The binder, a nanobody, covers a surface of two parts on the ATP synthase epsilon chain from unclassified Candidatus Melainabacteria. Helices present aliphatic side chains among charged ones, and beside them lies a patch of strands and loops.

Target: MKTFKLKVITPNAIVLDTNVEQIIARSIDGEIGILPDHTPLITPLSIAPFQYWEAGDRKVAAVLGGMMEVSKEGVTIISDHAALAENIDTVVADKEKELAEAKLAQKKDKIDIQKAEMELTRLLVMLEAVELAKRLKSTRVG

Starting nanobody: EVQLVESGGGVVQPGGSLRLSCVASRISISLNPMAWYRQTPGNQRDWLATITHGGRAVYADSVKGRFTVSRDNAKNTVYLQMNSLRPEDTALYYCRDLQFGYWGQGTLVTVSS

Co-folded model of the target and the binder:
């Protein structure tokens, strides 16, 4: 199966640097599928999970917006926050989600509300990514 | 210009229901994470609910079980279904786009007997 490079980069780390067969991502204008030799493009990404196929396995990552650049050499995603579904500890994420909800429910200054809002959004997308990854694996058992 | 427009507000008796709508011009919001807030005079905006692009939703304790957020991708619209309304739910209600951070102008809900 033909492959291309996928890199997912945040300010703190290269979260993913691997060869993939296919990506399904969500741009701000809708769902987009990337196969080898896709025409070049640059697009903003929605705050949403995306899927990739690595060595035949369909996997999921949470990406909180950012940009995707497609070239003949591969795909680069740059985002402020990204996490692979397989690396997310859902017990920790659920507890952090409850804390972010509590911060949003408290009357605080405008800056604290915005930080808690983005934190809650991040955690919800992370939990969605894990749920999607589980659903995709269960449909392959057969 | 990008605008979020809320509608569906009005006057209702305690225990009643309303459905608010939020639609965007010049952008698609049907796949964006979205939130609902409300505000009373002299107070900060209170968070009510958040919905992700995939439909996962969470709610503030004050409205959990009474309010439901949903979306209709075909209509580029997010809804807030408000049931069992109480006088303390009287407020200006805003939707907010979490992808880009836009706010709507709000729709007024008044709950009074």
């Amino acid at each position: 199966m033909k492959t291309f490079k996928l890199k997912v980069i945040t300010p703190n780390a290269i979260v993913l640097d691997t060869n993939v067969e296919q990506i399904i991502a969500r741009s701000i204008d809708g769902e987009i599928g990337i196969l080898p030799d896709h025409t070049p493009l640059i697009t903003p990404l929605s705050i949403a999970p995306f899927q990739y196929w690595e060595a035949g396995d369909r996997k999921v990552a949470a990406v909180l917006g950012g940009m995707m650049e497609v070239s003949k050499e591969g795909v680069t995603i740059i985002s402020d926050h990204a996490a692979l579904a397989e690396n997310i500890d859902t017990v920790v994420a659920d507890k952090e989600k409850e804390l972010a909800e509590a911060k949003l429910a408290q009357k605080k200054d405008k800056i604290d509300i915005q930080k808690a809002e983005m934190e809650l959004t991040r955690l919800l997308v992370m939990l969605e990514a894990v749920e999607l990854a589980k659903r995709l694996k269960s449909t392959r058992v057969g | 210009e990008v605008q979020l427009v809320e509608s569906g507000g009005g006057v209702v008796q305690p225990g009643g229901s309303l459905r608010l709508s939020c639609v965007a011009s010049r952008i698609s919001i049907s796949l964006n994470p979205m939130a609902w807030y409300r505000q009373t005079p002299g107070n900060q905006r209170d968070w009510l609910a958040t919905i992700t692009h995939g439909g996962r939703a969470v709610y503030a304790d004050s409205v959990k079980g009474r309010f439901t957020v949903s979306r209709d991708n075909a209509k580029n619209t997010v809804y807030l279904q408000m049931n069992s309304l109480r006088p303390e739910d009287t407020a200006l209600y805003y939707c907010r786009d979490l992808q880009f951070g836009y706010w709507g102008q709000g729709t007024l809900v008044t709950v009074s007997s």

Numbering is sequential along each chain, not by an antibody scheme. Every mutation is in the binder, and the parent sequence is the best design so far. All structures and binding outcomes here are computer predictions, not measurements.

## Variant 1: His53Ser

His53 in CDR2 rests against target Arg26 and hydrogen-bonds to it. With serine, predicted affinity is essentially unchanged. Ser53 only grazes target Arg26, Ile47, Ala48 and Glu128, so the ring seems dispensable.

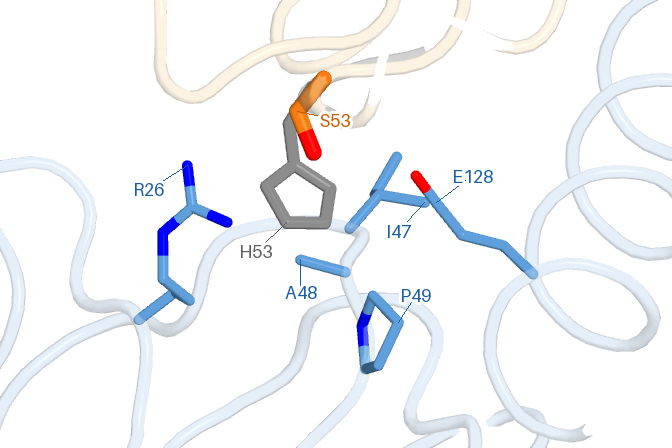
His53Ser near target Arg26, Ile47, Ala48 and Glu128, with the old side chain gray, the new one orange and target residues blue. Each close-up shows one of several predicted models, with close polar atoms joined by dashes; some don't hold up in repeat predictions, and the text doesn't count them.

## Variant 2: Pro33Arg/Thr50Leu

Pro33 in CDR1 touches target Ile47 and Thr121, while Thr50 in CDR2 meets target Leu124. The predicted effect is strongly negative. No reliable binding pose emerges. Both replacements are larger and may crowd a close fit, though their effects cannot be separated.

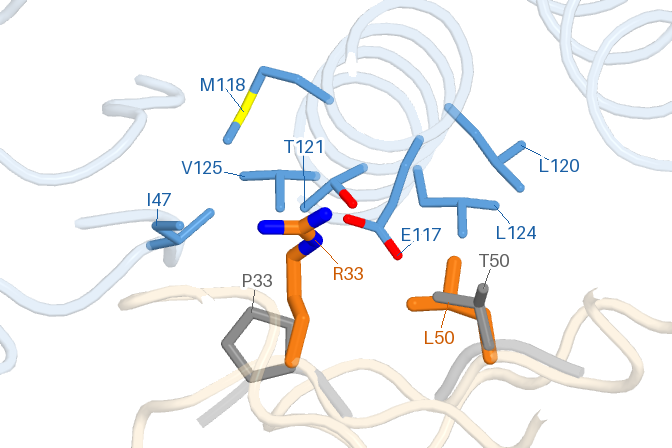
Pro33Arg/Thr50Leu, overlaid on the parent's pose, near target Ile47, Thr121 and Leu124.

## Variant 3: Leu31Met/Leu98Ile

Leu31 in CDR1 lies against target Gly30, and Leu98 in CDR3 against target Glu117. Predicted affinity rises, and this becomes the parent sequence. Both contacts persist, while Met31 also reaches target Arg26 and Ile98 adds target Thr121. Flexible methionine and β-branched isoleucine may each fit the surface better, and either could be responsible.

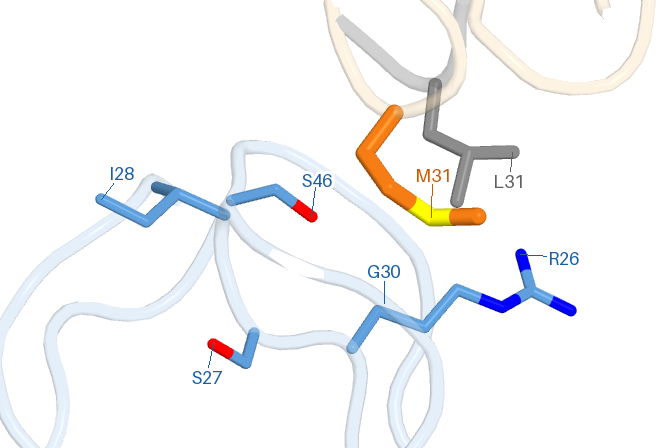
Leu31Met near target Arg26, Ile28, Gly30 and Ser46.

## Variant 4: Gln99Ser

Gln99 in CDR3 contacts target Ser46 and Ile47, hydrogen-bonding to the latter's backbone. The predicted effect is neutral, so the parent stays. Serine keeps that bond and the Ser46 contact, which may suffice. Elsewhere, binder Ile27 and Ser28 engage target Ile28 and Asp29, while binder Met31 and Arg56 lose some contact.

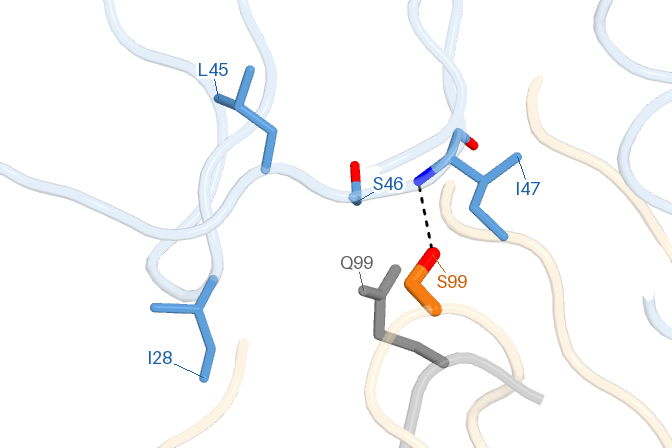
Gln99Ser near target Leu45, Ser46 and Ile47.

## Variant 5: Arg56Ser/Phe100Tyr

Arg56 in CDR2 lies across target Leu124 and Leu127 and forms a salt bridge with Glu131. Phe100 in CDR3 touches target Ile28. Predicted affinity holds level, and neither mutation is kept. Tyr100 preserves the ring contact, but Ser56 merely brushes target Glu128. The salt bridge may be worth little, as is common where water competes.

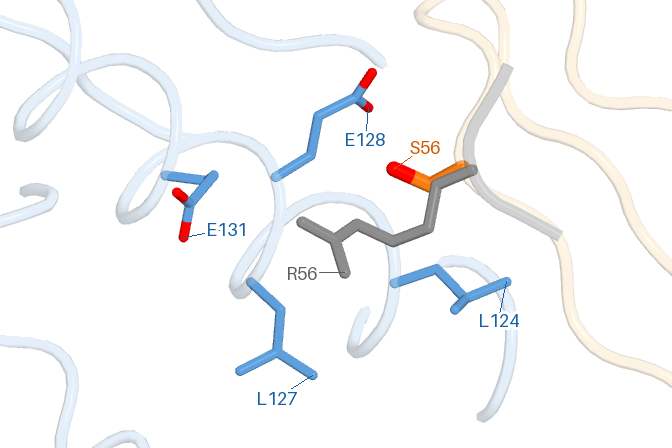
Arg56Ser near target Leu124, Leu127, Glu128 and Glu131.

## Variant 6: Arg56Val/Phe100Tyr

Valine now replaces the arginine that bridges to target Glu131, and tyrosine again replaces the phenylalanine at target Ile28. The predicted effect is negligible, leaving the parent in place. Tyr100 still meets Ile28. Val56 contacts target Glu128 but seems too short to reach the leucines.

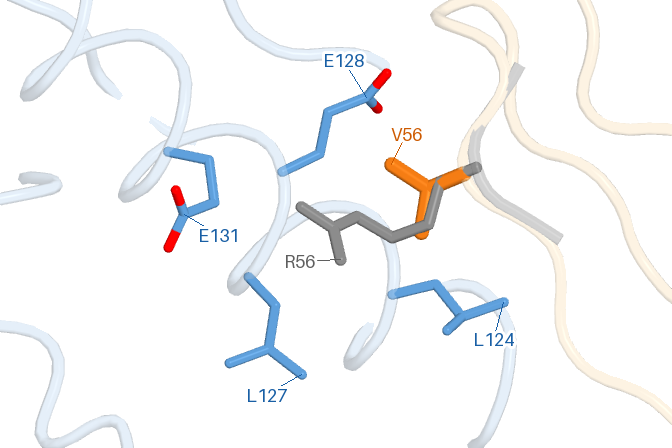
Arg56Val near target Leu124, Leu127, Glu128 and Glu131.

## Variant 7: Ile98Thr

Ile98 sits against target Glu117 and Thr121. With threonine, predicted affinity falls sharply. Thr98 retains only Glu117. It is branched like isoleucine but smaller and more polar, which suggests that this site needs nonpolar bulk.

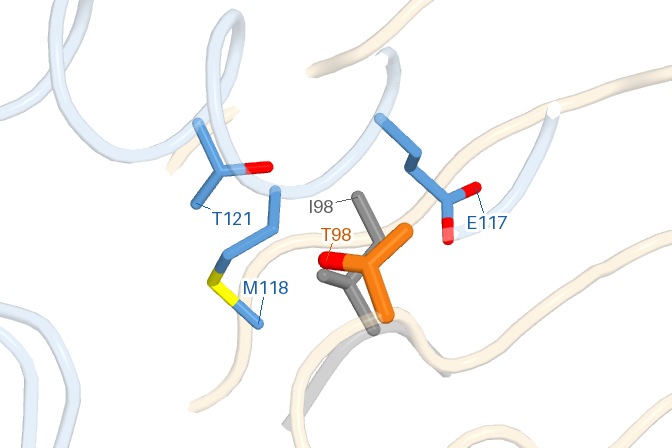
Ile98Thr near target Glu117, Met118 and Thr121.

## Variant 8: Gly54Ala/Arg56Leu

The backbone of Gly54 in CDR2 hydrogen-bonds to target Glu128, and Arg56 spans target Leu124, Leu127 and Glu131. Predicted affinity hardly moves, and the parent is retained. Ala54 loses the bond, while Leu56 contacts only Leu124. Either both changes are mild or they offset each other.

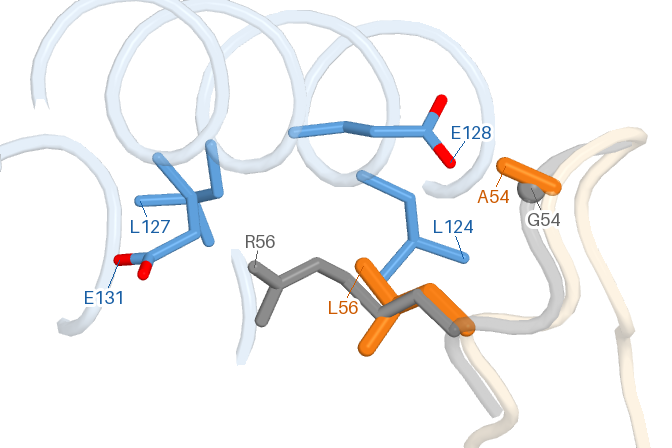
Gly54Ala/Arg56Leu near target Leu124, Leu127, Glu128 and Glu131.

## Variant 9: Thr50Ser/Ile98Leu

Thr50 touches target Leu124, and Ile98 touches target Glu117 and Thr121. These conservative mutations have a large negative predicted effect. The complex cannot be placed with confidence. Since the starting design accommodates Leu98, the loss of threonine's methyl group is a plausible cause, though it is not tested alone.

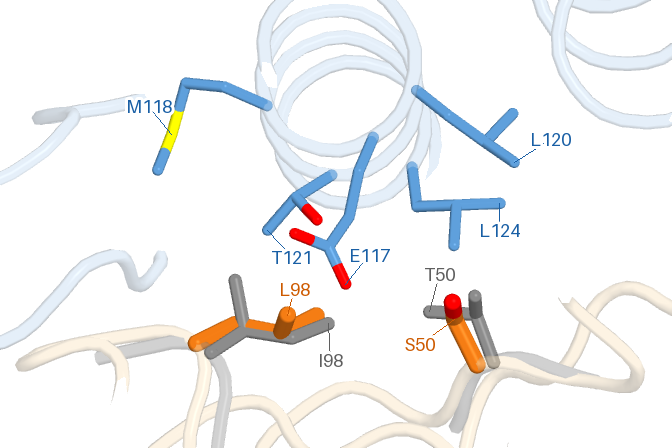
Thr50Ser/Ile98Leu near target Glu117, Thr121 and Leu124.

## Variant 10: His53Ser

This mutation returns in a parent carrying Met31 and Ile98, where His53 still contacts and hydrogen-bonds to target Arg26. The predicted effect is positive, and Ser53 is carried forward. This time serine makes the hydrogen bond itself. Binder Met31 also gains target Ile28, and binder Gln44 gains target Asp109. The smaller residue may let the neighboring loops settle, a benefit that apparently depends on the surrounding sequence.

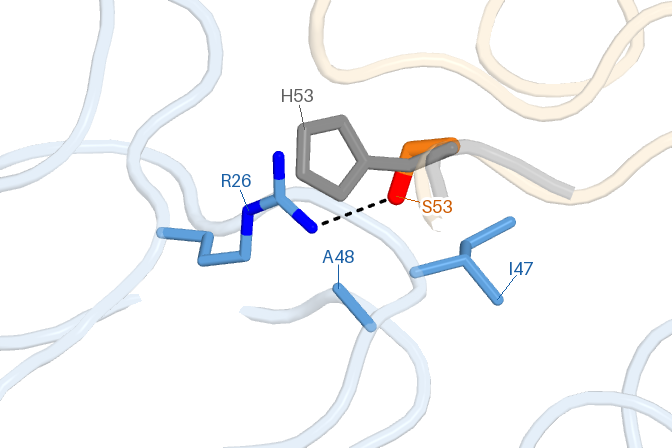
His53Ser near target Arg26, Ile47 and Ala48.

## Variant 11: Ser53Leu/Ile98Thr

Ser53 hydrogen-bonds to target Arg26, while Ile98 meets target Glu117 and Thr121. Predicted affinity falls steeply. Leu53 trades the bond for contact with target Ala48, and Thr98 again loses Thr121. Ile98Thr alone produces a large predicted drop, so leucine's share is unclear.

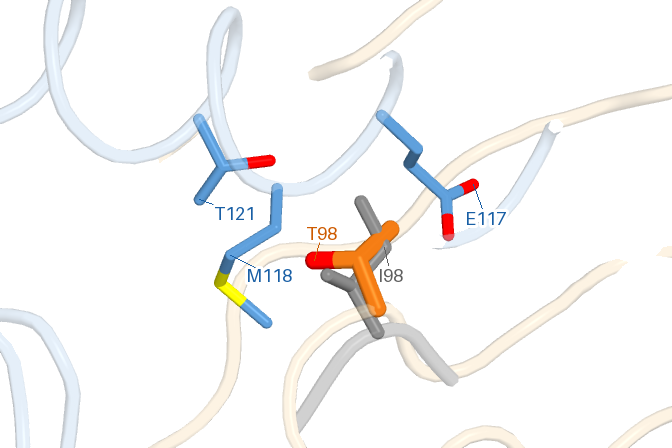
Ile98Thr near target Glu117, Met118 and Thr121.

## Variant 12: Gln99Asn

In this parent, Gln99 hydrogen-bonds to the backbone of target Leu45 and Ile47 and lies against Ser46 and Ile47. The predicted effect of asparagine is negative. The bonds disappear, leaving faint contact with target Ile28 and Ile47. Because the still shorter serine keeps a backbone bond in variant 4, the likely issue is placement of the polar group rather than length alone.

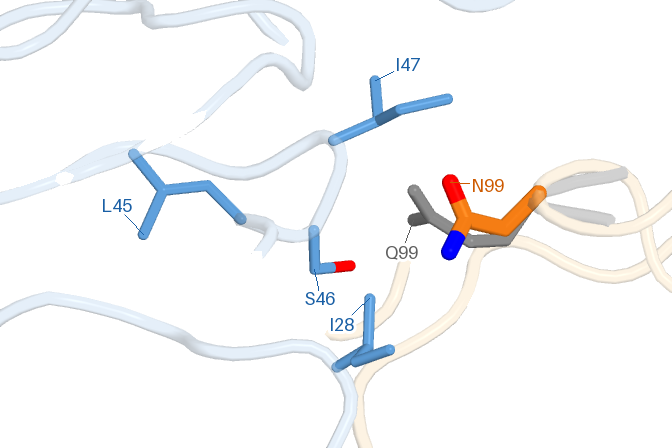
Gln99Asn near target Ile28, Leu45, Ser46 and Ile47.

## Variant 13: Thr50Ala/Gly54Gln

Thr50 rests on target Leu124, and the Gly54 backbone bonds to target Glu128. Predicted affinity falls by a wide margin. Ala50 makes no lasting contact, Gln54 meets target Arg26 and Pro49 instead of Glu128, and binder Ile98 loses target Thr121. Variant 8 tolerates losing the Glu128 bond, so the cavity at position 50 or glutamine's bulk is the likelier explanation.

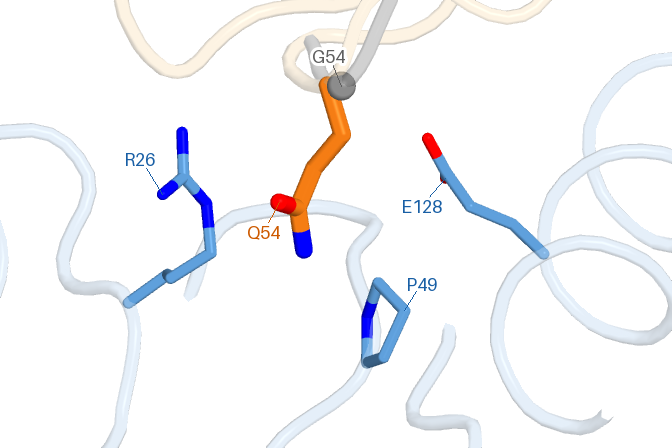
Gly54Gln near target Arg26, Pro49 and Glu128.

## Variant 14: Arg56Ile/Val58Gly

Arg56 covers target Leu124 and Leu127 and pairs with Glu131. Val58, also in CDR2, touches target Leu120 and Leu124. Predicted affinity rises, making this the parent sequence.

Ile56 gives up the salt bridge but contacts both Leu124 and Leu127, along with Glu128. Gly58 itself makes little contact, yet the backbone of binder Tyr59 now hydrogen-bonds to target Glu101. Binder Trp47 and Thr52 gain target Ala105 and Val125, respectively, although binder Met31 loses target Ile28 and Ile98 loses target Thr121. Glycine may allow a closer approach while isoleucine covers the nonpolar patch, but neither is tested alone.

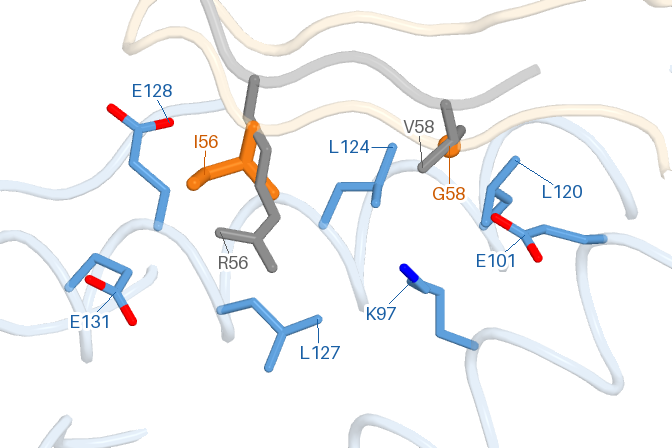
Arg56Ile/Val58Gly near target Glu101, Leu120, Leu124, Leu127, Glu128 and Glu131.

## Variant 15: Gly58Leu/Ile98Leu

Gly58 lightly touches target Glu101 and Leu124, and Ile98 contacts target Glu117. The predicted effect is strongly negative. Leu98 keeps its partner, and Leu58 reaches target Lys97, Glu101, Leu120 and Leu124. However, target Glu101 loses its hydrogen bond to binder Tyr59 and its salt bridge to binder Lys64, and binder Trp47 leaves target Ala105. Leu58 may wedge the surfaces apart, though Leu98 could also contribute.

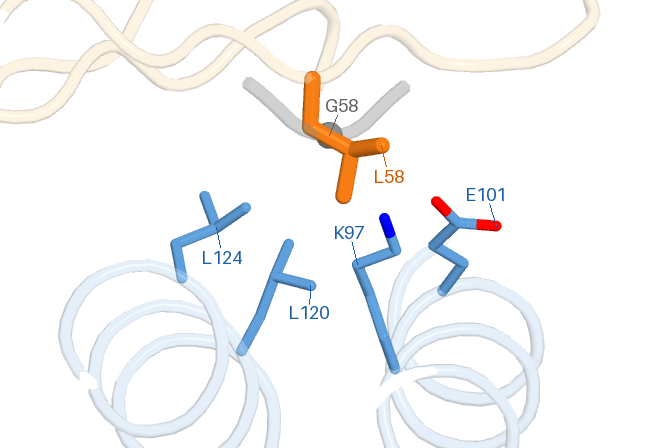
Gly58Leu near target Lys97, Glu101, Leu120 and Leu124.

## The resulting design

Variant 14 is the best overall. It carries Leu31Met/His53Ser/Arg56Ile/Val58Gly/Leu98Ile, has a confidently modelled interface, and far exceeds the starting design in predicted affinity.

Final nanobody: EVQLVESGGGVVQPGGSLRLSCVASRISISMNPMAWYRQTPGNQRDWLATITSGGIAGYADSVKGRFTVSRDNAKNTVYLQMNSLRPEDTALYYCRDIQFGYWGQGTLVTVSS

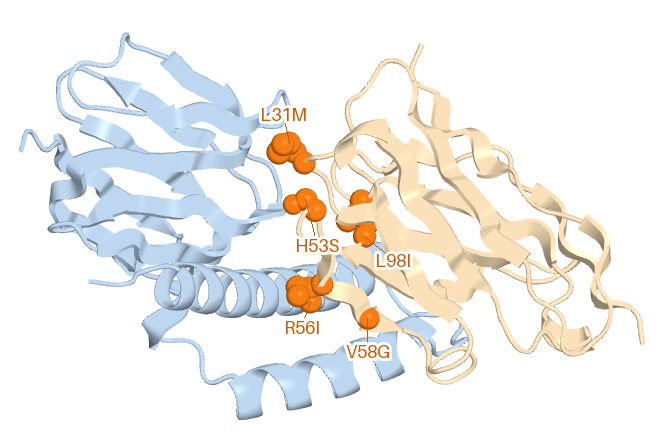
The final complex, with the target pale blue, the binder pale orange and the side chains that differ from the start as orange spheres.

On the helices, the predictions favor close nonpolar packing around target Leu120, Leu124 and Leu127, supplied by binder Trp47, Thr50, Thr52 and Ile56, with glycine leaving room at position 58. Polar partners surround this patch: binder Tyr37 and Arg96 for target Glu117, Thr52 and Gly54 for Glu128, and Tyr59 and Lys64 for Glu101. A salt bridge to target Glu131 appears optional, whereas binder position 98 favors the nonpolar bulk of isoleucine.

On the strands and loops, the predictions favor methionine at binder position 31 and a small hydrogen-bonding residue at 53, both beside target Arg26. Position 99 suits glutamine or serine, which can bond to the backbone of target Ile47, and position 100 accepts either phenylalanine or tyrosine against target Ile28.

The clearest substitutions to avoid are Thr98 and Asn99. From paired mutations alone, the predictions also argue against replacing Thr50 or placing bulky side chains at binder positions 33, 54 and 58.